The target was a cyanobacterial 2Fe-2S ferredoxin-type domain-containing protein.

Target sequence: MMIIQVRFLPDDITIEAQPGEPMLEVAKRAGISIPTGCLMGSCHACEVELEDGTPICACISAIPPGSQSITISLYTDLGW

Starting antibody Fv, with its heavy and light chains each numbered sequentially: VH: QVQLQESGPGLVKPSETLSLTCTVSGFSVSDATNHWVRQAPGKGLEWLGVINSNRNTKYNTPFTSRLTISVDTSKNQFSLKLSSVTAADTAVYYCARLGKLQHWHWGQGTLVTVSS VL: EIVLTQSPDFQSVTPKEKVTITCRASQSIKGLLHWYQQKPDQSPKLLIKHYTILMSGIPSRFSGSGSGTDFTLTINSLEAEDAATYYCQQQYEMPLTFGQGTKLEIK

Folding the sequences together gives this model.
């Protein structure tokens, strides 16, 4: 059983997760609100960025295997 | 590839209005927040204000009475007007864009001198 | 308004040495701090976003670290082309603010 440290930016909150967990559920467990819309990956409301700059749709993504830690960056719109 | 380019007069007389335009290529002005930043010669960076994709604006406090930022989506441009300028407004003016991937892109800057 | 205070204001550095530049925020800004490099007559160049994420094309000798109020930019082995002024910038709240800058020169 592998435990993955998931770091959410900009809030800088880290939470433990397992490979295959739905990303929205991990975020919810950490108290992180990821915006959603279609929940189908087409509207990009749930788009977040991995540490390497790759954009992904959190609403259709799971925590990937293979690393002890990952960093997920949420968009910010300057508080509007 | 995103590019921003400032254009406008490099010399403005005191008490007149400084007017600059930023032309954006590679992305739509509607997909980002569009910012103006300036830097007086030998000084640091000063954020002036922003216009978002819904055309809402916010201005830094010292400029709220003198600054207008606007957008022209048909030309993919956004603009700055700073009224009642003085020598203290002499600076390099940068346009900058914050896109949805939290990536800042900057223009090359244009020097505006306020002088009689 | 959030004040960012950089240290030092100026540093003269020998090539190949490690350089650290600090930025202290007047309140927590979480991870919403960016580092820029500015060379003479050029626009600011984004080096690091969210205080730890190195932008594409930036040499790996640059790194960022810190926490909610205290942030550090590190250059592990200074190269001659790294002579520039460095700024931190917060994106936590408007008005957006910059540190006063740190000028690095080569001895």
């Amino acid at each position: 059983m592998m435990i993955i440290q998931v770091r959410f930016l900009p809030d800088d909150i880290t939470i433990e997760a397992q490979p295959g967990e739905p990303m929205l559920e991990v975020a919810k467990r950490a108290g992180i609100s990821i915006p959603t819309g279609c929940l189908m990956g087409s509207c990009h409301a749930c788009e977040v960025e991995l540490e390497d700059g790759t954009p992904i749709c959190a609403c259709i993504s799971a925590i990937p295997p293979g690393s002890q830690s990952i960093t997920i960056s949420l968009y910010t719109d300057l508080g509007w | 590839q995103v590019q921003l380019q400032e254009s406008g007069p490099g010399l403005v007389k005191p008490s007149e209005t400084l007017s600059l335009t930023c032309t954006v290529s590679g992305f739509s002005v509607s997909d980002a927040t569009n910012h103006w930043v300036r830097q007086a010669p030998g000084k640091g960076l000063e954020w002036l204000g922003v216009i978002n994709s819904n055309r809402n604006t916010k201005y830094n406090t010292p400029f709220t009475s003198r600054l207008t930022i606007s957008v022209d989506t048909s030309k993919n441009q956004f603009s700055l007007k700073l009224s009642s300028v003085t020598a203290a407004d002499t600076a390099v003016y940068y346009c900058a864009r914050l896109g949805k991937l939290q990536h800042w892109h900057w223009g090359q800057g244009t020097l505006v001198t306020v002088s009689s | 308004e959030i004040v960012l205070t950089q240290s030092p204001d100026f540093q003269s550095v020998t090539p190949k040495e490690k350089v650290t530049i600090t930025c202290r925020a007047s309140q927590s800004i979480k991870g919403l701090l960016h580092w820029y490099q500015q060379k003479p007559d050029q626009s600011p160049k984004l080096l690091i976003k969210h205080y730890t994420i190195l932008m594409s094309g930036i040499p790996s000798r640059f790194s960022g670290s810190g926490s909610g109020t205290d942030f550090t930019l590190t250059i592990n082995s200074l190269e001659a082309e790294d002579a520039a002024t460095y700024y931190c910038q917060q994106q936590y709240e408007m008005p957006l603010t910059f540190g006063q800058g740190t000028k690095l020169e080569i001895k």

Nothing here was measured experimentally, and all structures and effects on binding are computational predictions.

The first step introduced light Gly31→Ala, and computed binding went up sharply. The starting antibody could not be placed reliably on the target, whereas the mutant settled into a defined position. There, Ala31 in CDR-L1 formed a hydrogen bond between its backbone and that of target Pro10, and rested against target Pro10 and Asp12. Alanine adds a small nonpolar surface and restricts a backbone that glycine leaves flexible, so it may have both improved the fit and steadied the loop. This variant became the incumbent.

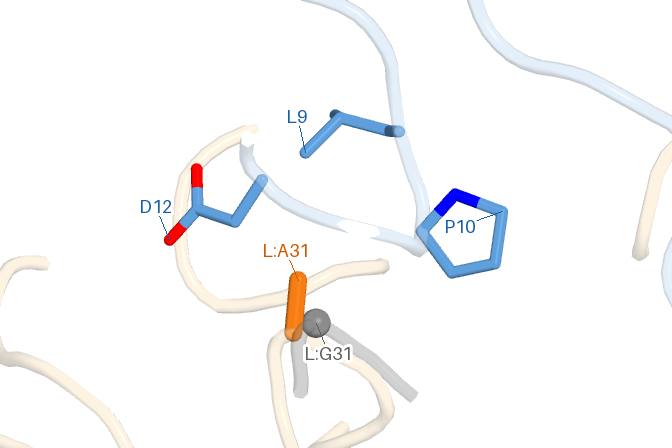
Light Gly31→Ala is shown near target Leu9, Pro10 and Asp12, with the old side chain in gray, the new one in orange and the target residues in blue. Here and below, any dashes link polar atoms that lie close in one sampled model; some don't hold up in repeat predictions, and the text doesn't count them.

With heavy Lys58→Thr + light Lys30→Arg, the antibody was far less likely to bind, by the model. In the incumbent, heavy Lys58 in CDR-H2 lay against target Trp80, and light Lys30 in CDR-L1 formed a salt bridge with target Asp11. The double mutant had no dependable binding geometry. Arginine preserves the positive charge, while threonine lacks the long aliphatic chain that lysine can lay across an indole ring. The heavy mutation was therefore the likelier cause on chemical grounds, although this step did not separate the two.

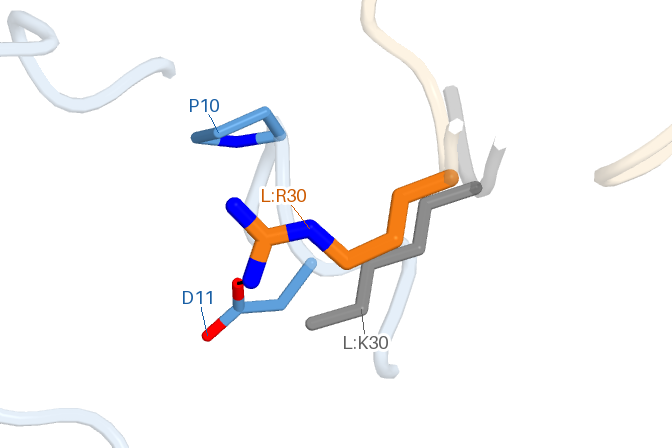
Light Lys30→Arg is shown beside target Pro10 and Asp11.

Heavy His35→Tyr + light His50→Ile sent computed binding steeply down. Heavy His35 in CDR-H1 had only grazed target Leu78, and light His50 in CDR-L2 had leaned on target Leu9. After mutation, the complex was too uncertain for contacts to be assigned. The larger tyrosine might have crowded its neighbours, or the branched isoleucine might have fitted poorly where a flat ring had been. Neither mutation was retained.

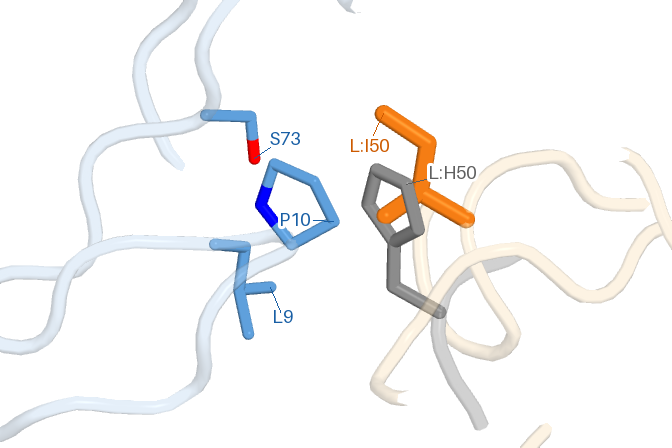
Light His50→Ile is shown with target Leu9, Pro10 and Ser73.

The next step, light Tyr51→Arg, made the antibody much less likely to bind, by the model. Tyr51 in CDR-L2 had hydrogen-bonded to target Arg7 and Asp12 while lying against the latter, and the arginine variant had no well-defined placement. A tyrosine hydroxyl can both donate and accept hydrogen bonds, which suits a site between oppositely charged residues. Arginine could in principle pair with the aspartate, but it probably brought an unfavorable charge close to target Arg7, besides removing the ring.

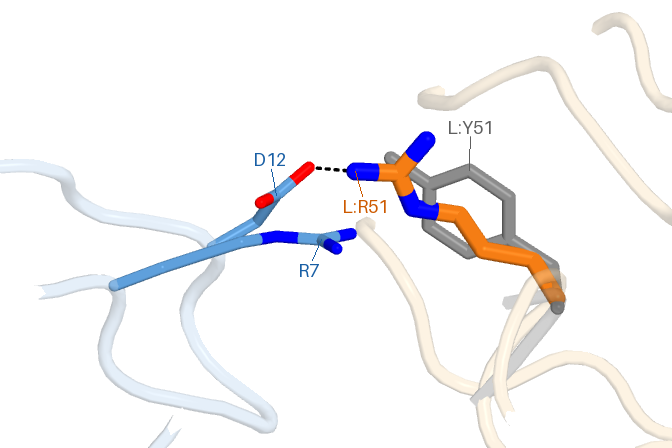
Light Tyr51→Arg is shown next to target Arg7 and Asp12.

After heavy Asn52→Trp, computed binding fell far below that of the incumbent. Asn52 in CDR-H2 had sat against target Trp80, and no credible arrangement of the complex was found once it was replaced. Although aromatic rings can stack favorably, the space beside the target's indole may have been sufficient only for a compact side chain.

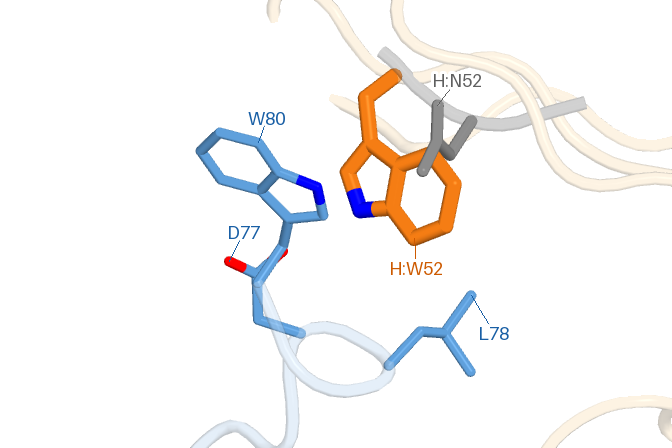
Heavy Asn52→Trp is shown with target Asp77, Leu78 and Trp80.

Light Lys30→Arg + light Lys49→Tyr left computed binding essentially unchanged. Light Arg30 kept the salt bridge with target Asp11 and also pressed against that residue. At framework position 49, tyrosine replaced the salt bridge to target Glu49 with a hydrogen bond. Further away, heavy Ser53 came to lie against target Leu78 and hydrogen-bond to its backbone, while heavy Leu98 lost contact with that leucine and heavy Gln102 lost its hydrogen bond and packing with target Thr76. These gains and losses apparently balanced, and the incumbent stayed. The tolerance of light Arg30 here also suggested that heavy Lys58→Thr had caused the decline in the second step.

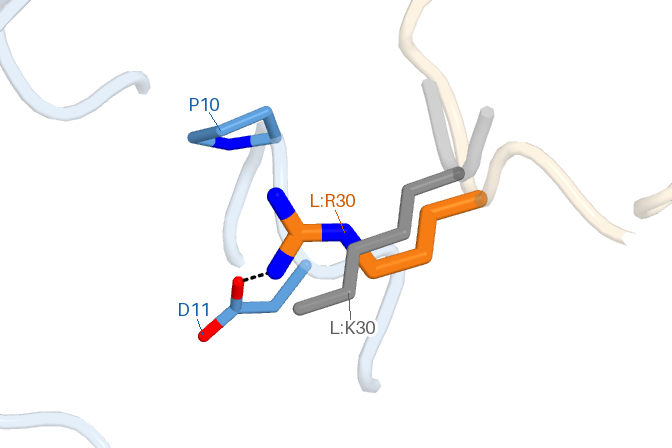
Light Lys30→Arg is shown alongside target Pro10 and Asp11.

Light Tyr51→Trp produced a large drop in computed binding. The tyrosine's contacts with target Arg7 and Asp12 gave way to a complex that could not be modelled with confidence. Tryptophan is aromatic but bulkier, and its ring nitrogen can donate a hydrogen bond without being a useful acceptor. Since arginine has the same limitation, both results were consistent with a site that depended on the size of tyrosine and the dual role of its hydroxyl.

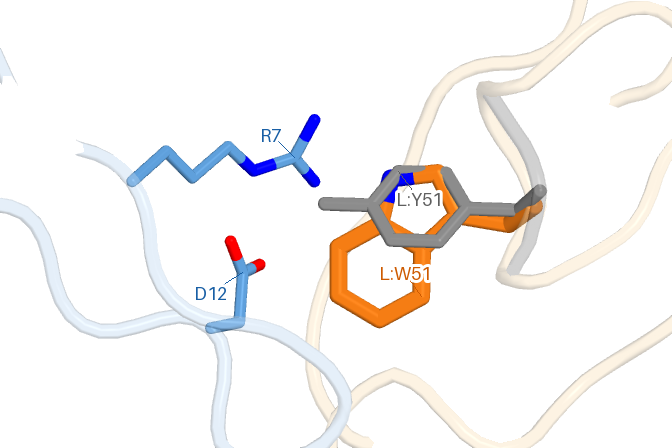
Light Tyr51→Trp is shown near target Arg7 and Asp12.

The variant carrying heavy Lys58→Phe was less likely to bind than the incumbent, by the model. It still had a defined position on the target, but the phenylalanine only brushed target Trp80, against which lysine had packed. The hydrogen bonds from heavy Gln102 to the target Thr76 backbone and from light Tyr51 to target Arg7 disappeared, as did the contact of light Ile53 with target Glu51. A rigid ring may have been unable to follow the indole surface as a flexible chain could, disturbing the fit of both antibody chains.

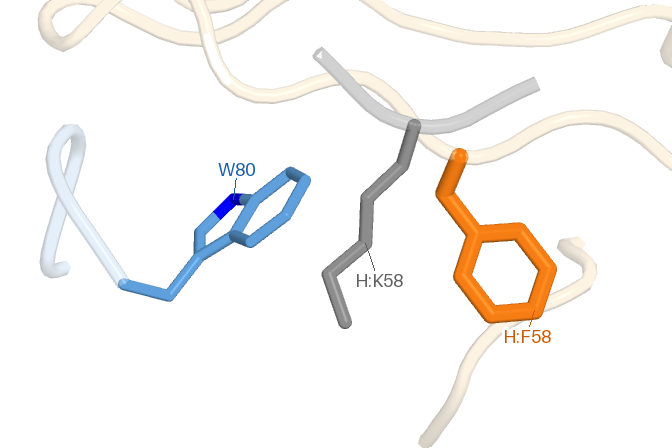
Heavy Lys58→Phe is shown beside target Trp80.

When heavy Lys100→Val + light His50→Ile was introduced, computed binding went down by a wide margin. Heavy Lys100 in CDR-H3 had run alongside target Tyr75, and light His50 had contacted target Leu9, but the mutant gave no trustworthy structure for comparison. Valine may have been too short to reach the tyrosine. Light His50→Ile had now appeared in two severely impaired variants, which cast suspicion on it, although an accompanying mutation could have been responsible each time.

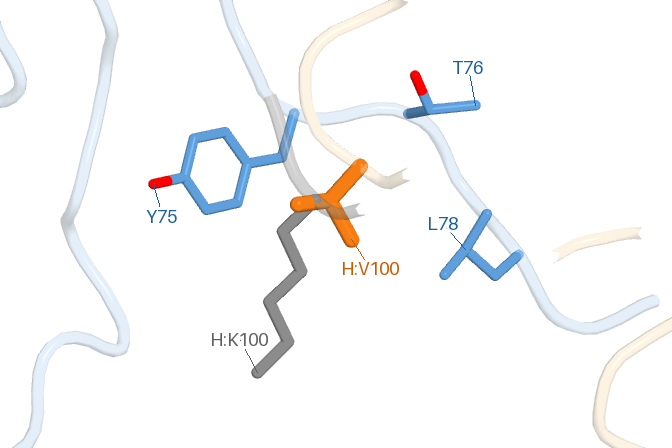
Heavy Lys100→Val is shown with target Tyr75, Thr76 and Leu78.

Heavy Asn56→Asp made no appreciable difference to computed binding. Both residues rested against target Trp80 from this position in CDR-H2. Aspartate is almost the same size and shape as asparagine, so the contact seemed indifferent to the added charge. The incumbent kept its asparagine.

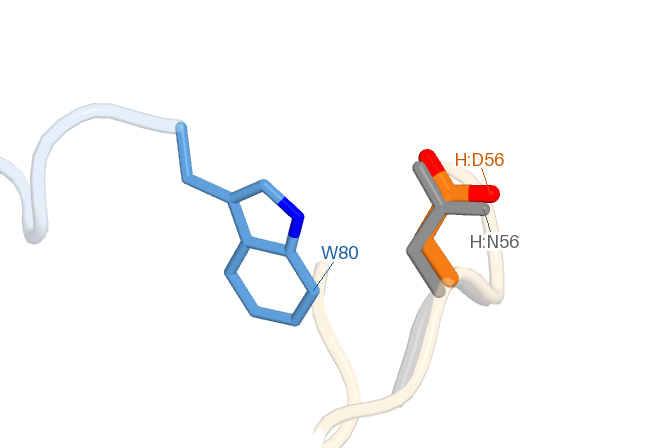
Heavy Asn56→Asp is shown next to target Trp80.

With heavy His103→Asn, the antibody was about as likely to bind as before, by the model. His103 in CDR-H3 had packed against target Glu49 and hydrogen-bonded to it, whereas asparagine made no persistent contact with the target. Heavy Gln102 also ceased to pack against target Thr76. These losses did not explain the neutral outcome, though the salt bridge from light Lys49 to the same glutamate may have made the histidine dispensable. The mutation was not carried forward.

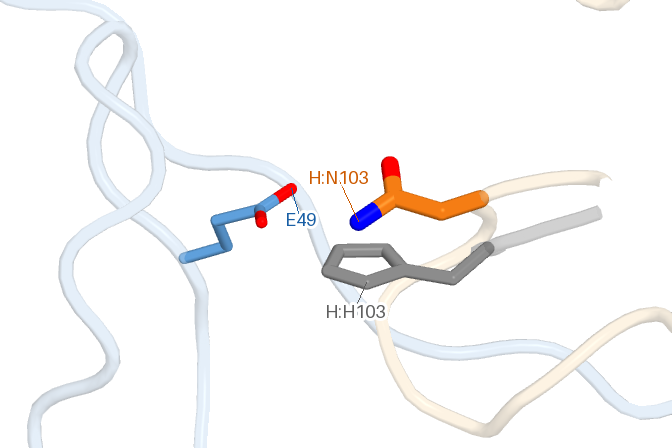
Heavy His103→Asn is shown near target Glu49.

Heavy Lys58→Arg held computed binding level, and the incumbent remained. Arginine lay against target Trp80 as lysine had. Set beside the phenylalanine result and the less certain evidence on threonine, this suggested a preference for a long, flexible, positively charged side chain. Such residues can offer an indole both aliphatic packing and a cation–π interaction.

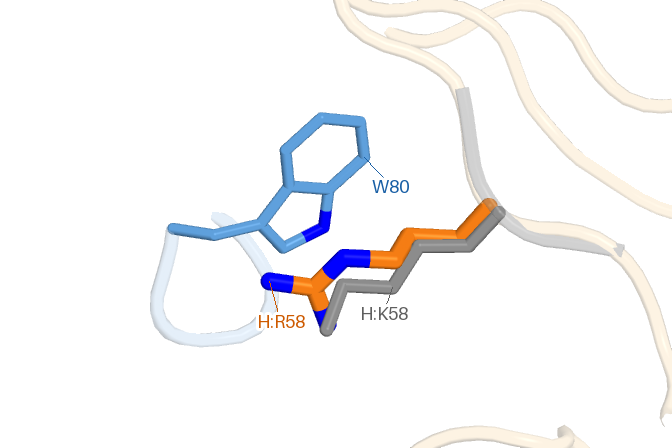
Heavy Lys58→Arg is shown with target Trp80.

The pair heavy Leu101→Phe + heavy Gln102→Thr made the antibody more likely to bind, by the model. Leu101 in CDR-H3 had contacted target Val48 and Glu49. Phenylalanine kept those contacts and extended to target Glu47, Ser73, Leu74 and Tyr75. Heavy Thr102, in contrast, only skimmed target Thr76, giving up the packing and backbone hydrogen bond that glutamine had made, and heavy His103 no longer packed against target Glu49. The broad aromatic contact plausibly outweighed these losses, but the mutations were assessed together, and both entered the new incumbent.

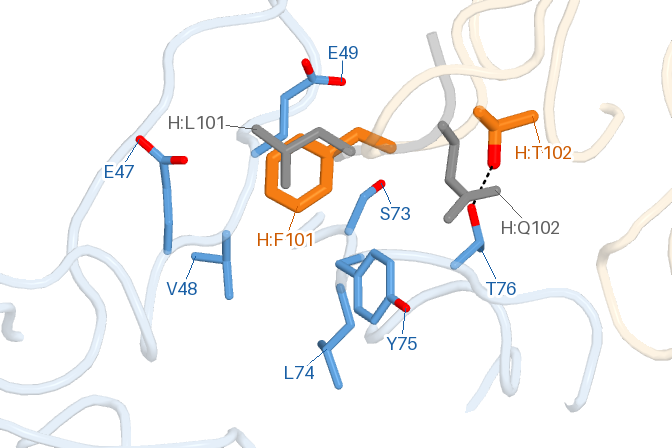
Heavy Leu101→Phe + heavy Gln102→Thr is shown with target Glu47, Val48, Glu49, Ser73, Leu74, Tyr75 and Thr76.

On this background, heavy Ser30→Asn + heavy Thr102→Gln scarcely altered computed binding. Neither serine nor asparagine at position 30 in CDR-H1 engaged the target consistently. The restored glutamine made only glancing contact with target Leu74 and Thr76 and did not recover its hydrogen bond, while heavy Thr33 lost its packing against target Leu78. Because position 102 could be reverted without evident cost, heavy Phe101 was the probable source of the preceding gain. The incumbent retained heavy Ser30 and Thr102.

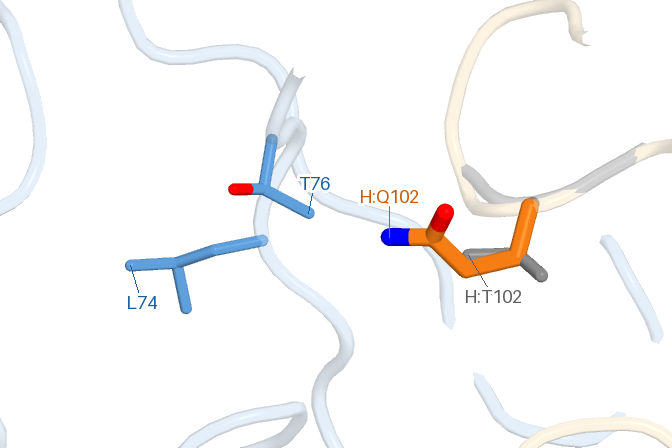
Heavy Thr102→Gln is shown beside target Leu74 and Thr76.

Light Gln91→Thr raised computed binding and was adopted. Gln91 in CDR-L3 had been in marginal contact with target Thr76 and Leu78, and threonine kept only a faint contact with the leucine, so the local contacts did not account for the gain. However, heavy His103 regained its packing against target Glu49. The shorter side chain may have acted indirectly, leaving CDR-H3 more room to settle against the target.

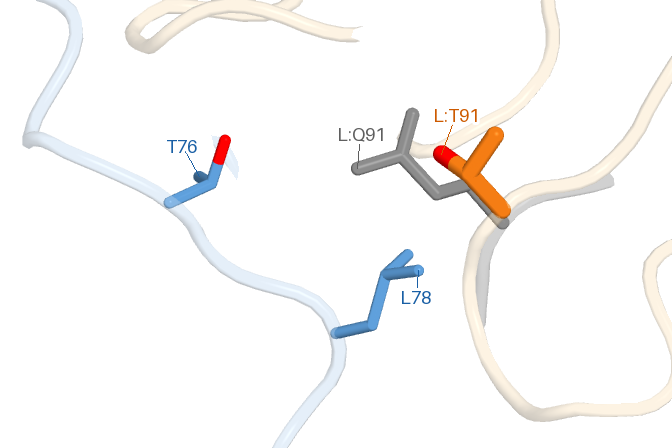
Light Gln91→Thr is shown near target Thr76 and Leu78.

The best-ranked variant of the series thus carried light Gly31→Ala + heavy Leu101→Phe + heavy Gln102→Thr + light Gln91→Thr. By the model, it was far more likely to bind than the starting antibody, although its interface was predicted with only moderate confidence.

Final design: VH: QVQLQESGPGLVKPSETLSLTCTVSGFSVSDATNHWVRQAPGKGLEWLGVINSNRNTKYNTPFTSRLTISVDTSKNQFSLKLSSVTAADTAVYYCARLGKFTHWHWGQGTLVTVSS VL: EIVLTQSPDFQSVTPKEKVTITCRASQSIKALLHWYQQKPDQSPKLLIKHYTILMSGIPSRFSGSGSGTDFTLTINSLEAEDAATYYCQQTYEMPLTFGQGTKLEIK

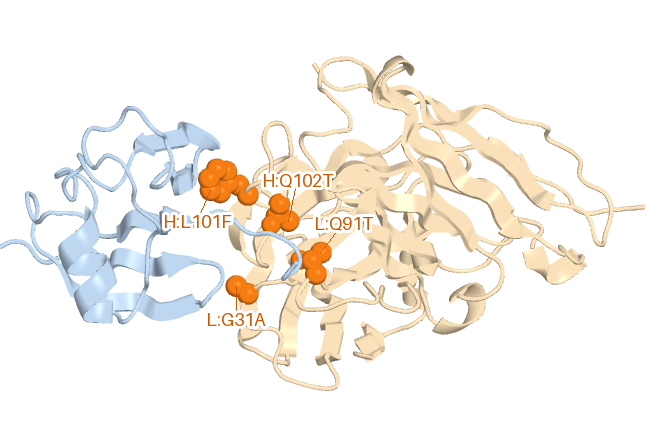
The whole final complex is shown with the target in pale blue, the antibody in pale orange and the side chains that differ from the start as orange spheres.

Overall, the predictions favored a binder that engaged three regions of the target. Along the segment from target Arg7 to Asp12, they favored alanine over glycine at light 31, against target Pro10, and a positive side chain at light 30 to pair with target Asp11. Tyrosine was preferred at light 51, where it bridged target Arg7 and Asp12. Light Leu32, His50, Thr52 and Ile53 completed this surface.

Around target Glu47 to Glu49 and Ser73 to Tyr75, the preferred arrangement was an aromatic ring at heavy 101, flanked by partners for the acidic residues. In the final model, heavy Lys100 formed a salt bridge with target Glu47 and lay along target Tyr75, while light Lys49 and heavy His103 engaged target Glu49, though each of the latter two could be replaced with little effect. At target Leu78 and Trp80, the predictions favored a compact residue at heavy 52 and lysine or arginine at heavy 58, with nonpolar packing from heavy Val50, heavy Leu98 and light Met94. Threonine was preferred to glutamine nearby at light 91.

The predictions argued against arginine or tryptophan at light 51, tryptophan at heavy 52 and phenylalanine at heavy 58. Threonine at heavy 58, isoleucine at light 50, tyrosine at heavy 35 and valine at heavy 100 also warranted caution, although each was examined only in combination. Added aromatic bulk appeared useful at heavy 101, where it reached more of the target, and costly where the existing side chain already seemed to fit closely.